Reading a nanobody interface with ribonuclease VapC

How can one binder satisfy both oily and charged chemistry? This largely helical site on ribonuclease VapC from Rhizobium mixes aromatic and aliphatic side chains with lysines, arginine and carboxylates. Covering a nonpolar group releases water favorably, whereas covering a charge is costly unless a polar partner takes the water's place.

The target sequence is: MRVIDSSAWIEWLTKSAAGTRLQAEIPERDQCIVPTIVQLELSKWLAREKDEEAVDSFIAYTATCMVVSLDTTLARRAAEISAAHKLATADAIIYATAERHDADILTCDAHFKDLERVIYIDKKD

The starting nanobody (VHH) is: QLQLQESGPGLVKPSETLSLTCTVSGGSVIEWFYGVSWIRQPPGKGLEWIGHISDKGGTSYNPSLKNRVTISVDTSKNQFSLKLSSVTAADTAVYYCARSLFEGIPGGSRGQGTLVTVSS

In silico complex, binder last:
Amino acid sequence: MRVIDSSAWIEWLTKSAAGTRLQAEIPERDQCIVPTIVQLELSKWLAREKDEEAVDSFIAYTATCMVVSLDTTLARRAAEISAAHKLATADAIIYATAERHDADILTCDAHFKDLERVIYIDKKD
Amino acid sequence: QLQLQESGPGLVKPSETLSLTCTVSGGSVIEWFYGVSWIRQPPGKGLEWIGHISDKGGTSYNPSLKNRVTISVDTSKNQFSLKLSSVTAADTAVYYCARSLFEGIPGGSRGQGTLVTVSS
């Protein structure tokens, strides 16, 4: 089971140099956990940077994955993680979601890179 | 504003090759982010994905049609095509071309469809 962070989604969908390198790390749909905060972030980004067809396509794809909503227990845990690791709210929710499901996190966001459970792909190299 | 239009023969004899073309207008057949797909709907049945070619040129095909299907792109004509070999009556369907981001049945723009009948 693996969570794809918003930064990794963007690199993969745009087929950037980092997106090409992370291709081998993309899980099968039934092994892909999608926090709804990632759906929110990607919907905003795709609507701004591309169009509504791209948003609809992304939402339809993730609906074939394991979508995880932010519930009370997860929200409380995310608050603890945010404080402990100095993660922004969205990143803390993503980390808490991965933790609950004993999953790792695929990301291009350096804020994650030294944390447990993280597969970090550097955009630069 | 993007428009897709299927064209090709409406009747194909068994054992021959079904060949269709999709003409893209109001946009490019090779466009950053989007790939292109073929799908079909046999009479009285649901949609069936045939295959996909990504904006980087990678192809993916429905395993049930393997070894019979080829999708290709002609950027100079702003077109992409389907060839399905060794057809039988089971290949009678309305064929659609579509713009798609992922494999499988697309959620986005598709053509009006063209009926292809396989009949002896």

Every structure and outcome here is computed rather than measured, with each effect judged from a modelled interface. Numbering runs sequentially along each chain and follows no antibody scheme. Each round changes one residue in a binding loop (CDR) of the parent, the best design so far, and compares the variant with it.

What does p.Lys56Glu, a charge reversal in CDR2, do?

Result: The change is predicted to impair binding and is dropped. Binder Lys56 lies against target Lys15, while the glutamate variant has no reliably modelled position on the target. Opposite charges might seem the better match, so the contacts leave this outcome unexplained.

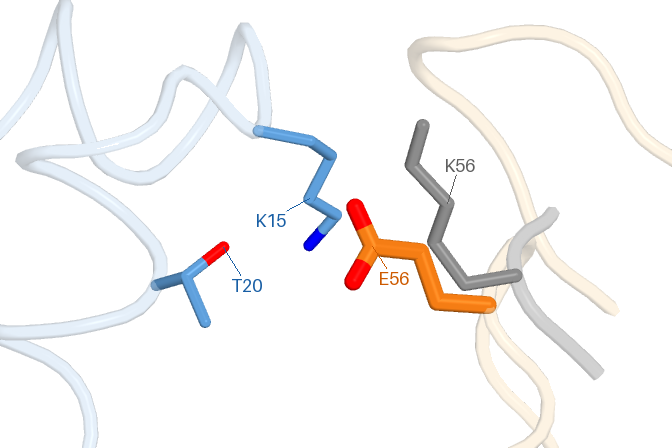
The p.Lys56Glu change, with the old side chain in gray, the new one in orange, and target Lys15 and Thr20 in blue. Throughout, dashed lines are the polar contacts of just the one model drawn; the text counts only contacts that most of the models share.

How does p.Phe33Tyr, which adds a hydroxyl to a CDR1 ring, fare?

Result: It ranks lower, and the parent stays. Binder Phe33 nestles among target Leu13, Leu46, Lys50 and Ala54, but the tyrosine variant cannot be placed with confidence. A hydroxyl may be hard to accommodate in these mostly nonpolar surroundings.

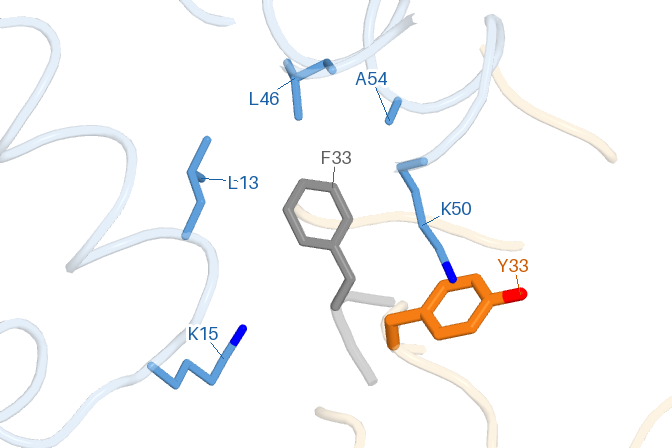
The p.Phe33Tyr variant laid onto the parent's pose, with target Leu13, Leu46, Lys50 and Ala54.

What about a small amide at the same position, p.Phe33Asn?

Result: This variant scores below the parent and is set aside. Its placement is uncertain, so any explanation rests on the old contacts. Short, polar asparagine is probably a poor substitute for a ring that touches target Leu13 and Leu46.

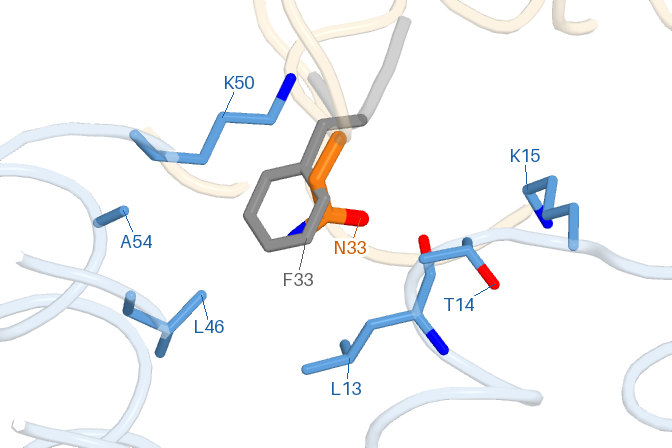
The p.Phe33Asn change among target Leu13, Thr14, Leu46, Lys50 and Ala54.

How does a branched hydrocarbon, p.Phe33Ile, compare?

Result: Isoleucine is expected to reduce affinity, so Phe33 remains. No dependable pose emerges, although the side chain is still nonpolar. Hydrophobicity alone seems insufficient here, and branching right next to the backbone may give an awkward shape.

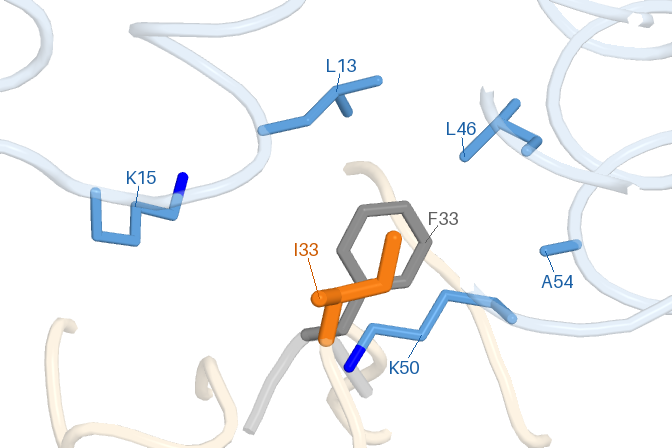
The p.Phe33Ile change beside target Leu13, Leu46, Lys50 and Ala54.

What happens when p.Phe33Gly removes the side chain?

Result: The change is predicted to be deleterious and is not kept. The model settles on no clear arrangement of the complex. Glycine offers nothing to replace the ring's nonpolar contacts, and it may also loosen CDR1.

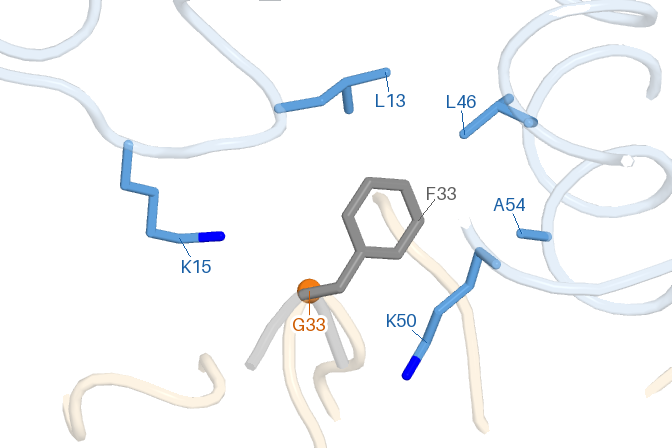
The p.Phe33Gly change with target Leu13, Leu46, Lys50 and Ala54.

What follows from p.Gly108Pro, which restricts the backbone of CDR3?

Result: It is predicted to improve binding and becomes the parent. Gly108 only grazes target Glu53, whereas proline rests against it. Binder Ile105 also gains contact with target Arg29 and Tyr61. Added packing and a stiffer loop may outweigh the apparent costs: binder Arg99 loses its salt bridge to target Asp51, binder Glu31 nears that same negative charge, and binder Glu103 loses a backbone hydrogen bond to target Arg29.

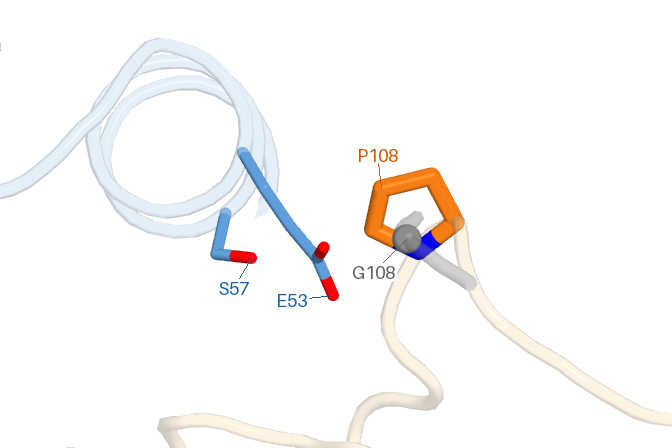
The p.Gly108Pro change near target Glu53 and Ser57.

How does an aromatic residue in CDR2, p.Lys56Tyr, perform?

Result: The variant ranks lower, so Lys56 stays. Tyrosine still leans on target Lys15, but binder Glu31 loses its salt bridge to target Lys50, and binder Trp32 its backbone hydrogen bond to that residue. CDR3 picks up contacts, including the bridge from Arg99 to target Asp51, which apparently do not compensate.

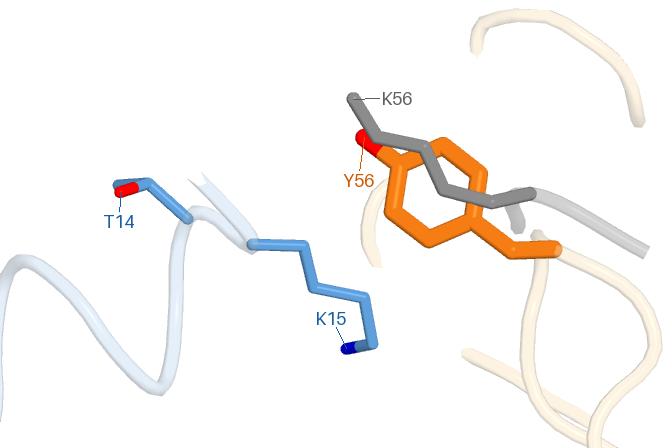
The p.Lys56Tyr change beside target Thr14 and Lys15.

How does an aromatic residue in CDR3, p.Ile105Phe, perform?

Result: It scores above the parent and is carried forward with Pro108. Isoleucine touches target Arg29 and Tyr61, while phenylalanine spreads across target Ala60, Tyr61 and Thr64. The broader ring plausibly covers more of this uncharged helical surface, although binder Asp55 gives up its packing against target Lys15.

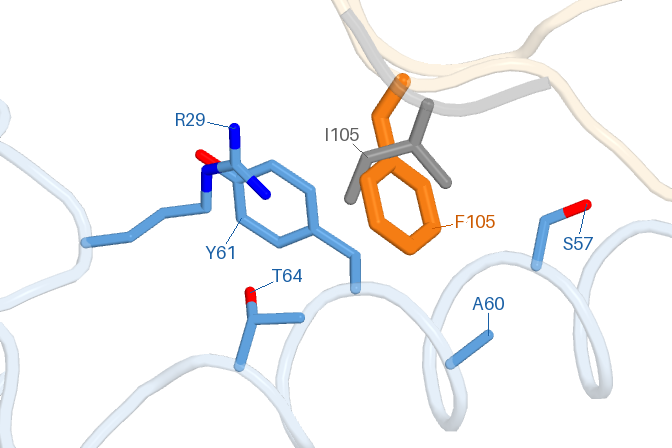
The p.Ile105Phe change with target Arg29, Ala60, Tyr61 and Thr64.

What is the effect of p.Leu101Gln, which puts an amide in CDR3?

Result: Affinity is expected to fall, and Leu101 is retained. Leucine contacts target Leu13 and Ser57, but glutamine keeps only Leu13, a hydrocarbon that probably prefers a nonpolar neighbor. CDR1 adjusts too, with Trp32 reaching target Trp45 and Glu49 as binder Phe33 leaves Trp45.

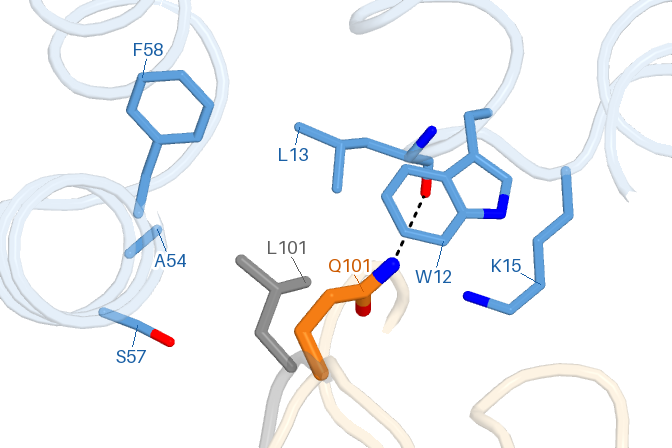
The p.Leu101Gln change among target Trp12, Leu13, Ser57 and Phe58.

What does p.Tyr34Arg do by bringing a positive charge to CDR1?

Result: It ranks far lower and is discarded. Binder Tyr34 fits against target Lys50, Asp51, Glu53 and Ala54, hydrogen bonding to Asp51 and the backbone of Ala54. The arginine variant yields no trustworthy pose. Attraction to nearby acids seemingly cannot replace that combination of packing and directed bonds.

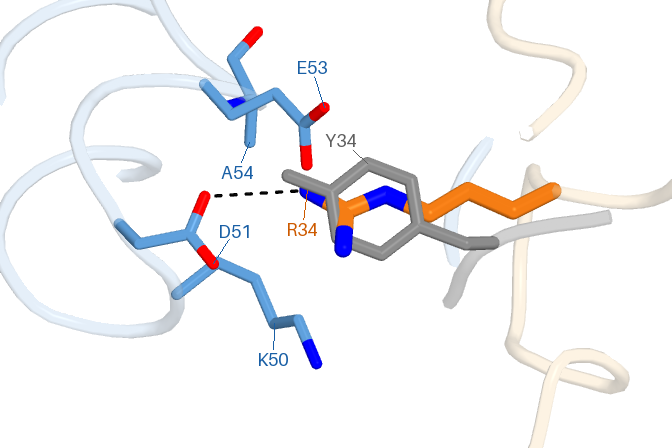
The p.Tyr34Arg change with target Lys50, Asp51, Glu53 and Ala54.

And the opposite exchange in CDR3, p.Arg99Tyr?

Result: This is predicted to impair binding greatly, leaving the parent in place. The salt bridge from Arg99 to target Glu53 gives way to simple packing, and binder Trp32 loses its backbone hydrogen bond to target Lys50. Binder Leu101 and Pro108 gain contacts, but covering a carboxylate while removing its countercharge likely costs more.

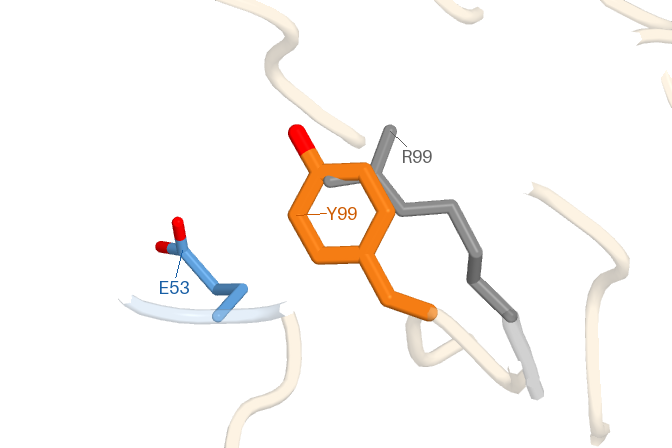
The p.Arg99Tyr change facing target Glu53.

Where does p.Ser109Asp, which adds an acid to CDR3, rank?

Result: It scores far below the parent, so Ser109 stays. Serine hydrogen bonds to target Glu53, whereas aspartate sets a negative charge beside it, and binder Pro108 loses its contact there. Repulsion in place of a hydrogen bond is the likely cause.

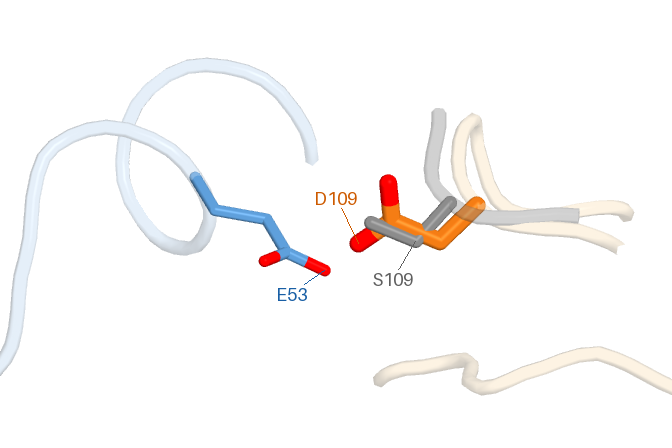
The p.Ser109Asp change next to target Glu53.

What does p.Phe33Leu, an aliphatic replacement in CDR1, bring?

Result: It is expected to enhance affinity greatly and becomes the parent. Phenylalanine contacts target Leu13, Trp45, Leu46, Lys50 and Ala54, while leucine sits against target Thr14, Trp45 and Lys50. Binder Trp32 now reaches target Trp45 and Glu49, and binder Leu101 reaches target Phe58. A smaller hydrophobe, branching farther out than isoleucine, may let its neighbors settle closer. The other replacements at this position use an earlier parent, so that comparison is imperfect.

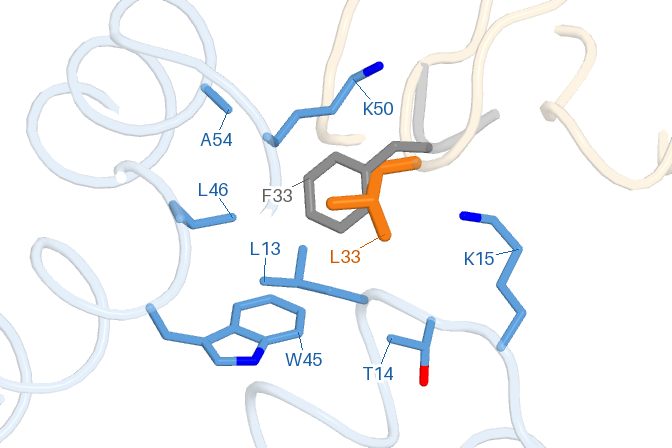
The p.Phe33Leu change among target Leu13, Thr14, Trp45, Leu46 and Lys50.

What happens next door when p.Trp32Gln trades an indole for an amide?

Result: The change is predicted to be strongly deleterious and is rejected. Binder Trp32 lies along target Trp45, Glu49 and Lys50, with a backbone hydrogen bond to Lys50. Glutamine merely brushes that lysine, suggesting that the indole's broad face matters.

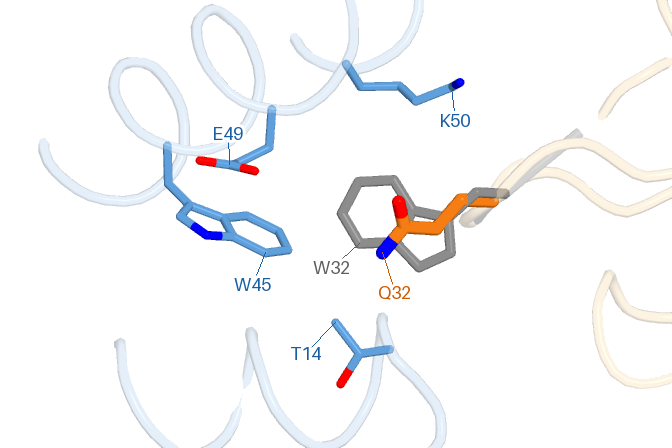
The p.Trp32Gln change near target Trp45, Glu49 and Lys50.

How does a carboxylate there, p.Trp32Glu, fare?

Result: It ranks lower, and the parent keeps Trp32. Glutamate preserves the backbone hydrogen bond to target Lys50 but none of the ring's packing. That bond may explain why the penalty is milder than with glutamine.

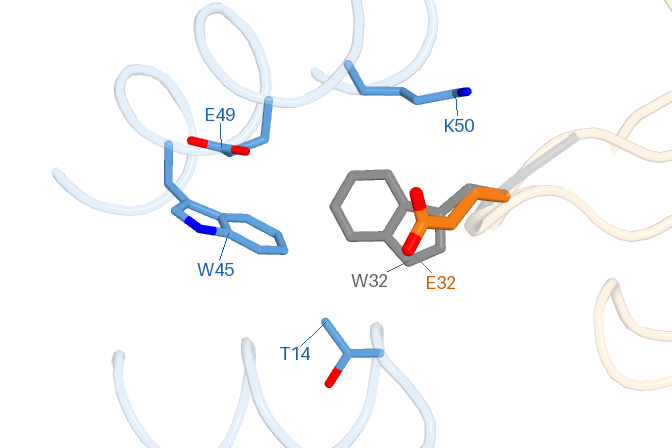
The p.Trp32Glu change with target Trp45, Glu49 and Lys50.

What does p.Tyr34Phe do by removing a hydroxyl from CDR1?

Result: The variant scores far below the parent and is not adopted. Although the ring remains, the modelled pose becomes unreliable. Phenylalanine lacks the group needed for side-chain hydrogen bonds to target Asp51 and the Ala54 backbone, which points to the hydroxyl as an anchor.

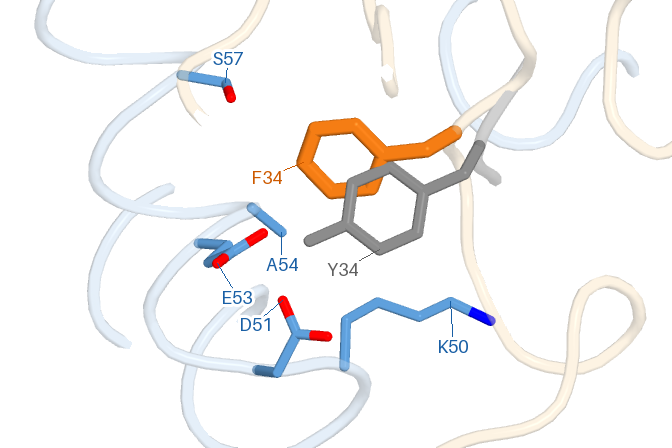
The p.Tyr34Phe change beside target Lys50, Asp51, Glu53 and Ala54.

The best design overall carries p.Phe33Leu/p.Ile105Phe/p.Gly108Pro. It ranks far higher than the start, and its interface is predicted with confidence.

Its sequence is: QLQLQESGPGLVKPSETLSLTCTVSGGSVIEWLYGVSWIRQPPGKGLEWIGHISDKGGTSYNPSLKNRVTISVDTSKNQFSLKLSSVTAADTAVYYCARSLFEGFPGPSRGQGTLVTVSS

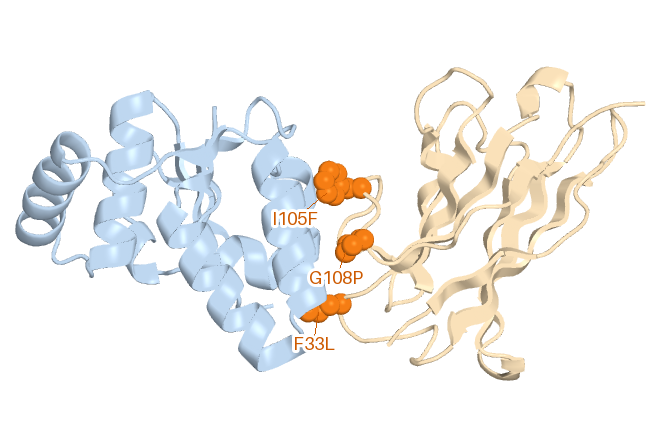
The whole final complex, with the target in pale blue, the binder in pale orange, and side chains that differ from the start as orange spheres.

What, then, does this target want from a binder? In CDR1, the predictions favor a broad aromatic at 32, leucine at 33, and tyrosine with its hydroxyl at 34, all gathered around target Lys50. In CDR2, they prefer lysine at 56 to glutamate or tyrosine, for unclear reasons.

In CDR3, they favor nonpolar side chains on the target's helical surface: leucine at 101 against target Leu13 and Phe58, and phenylalanine at 105 over target Ala60, Tyr61 and Thr64. Target Glu53 is best served by a positive charge at binder position 99, proline at 108 and a neutral hydrogen bond donor at 109. Binder Phe102 meets target Trp9, Trp12, Leu13, Phe58 and Tyr61, and binder Glu31 and Asp55 form salt bridges with target Lys50 and Lys15 respectively, though no round tests these positions.

The predictions argue against polar replacements at binder positions 32, 33 and 101, and against glycine or isoleucine at 33. They warn especially against giving up the hydrogen bonds of binder Tyr34, taking away the countercharge of target Glu53, or placing another acid beside it.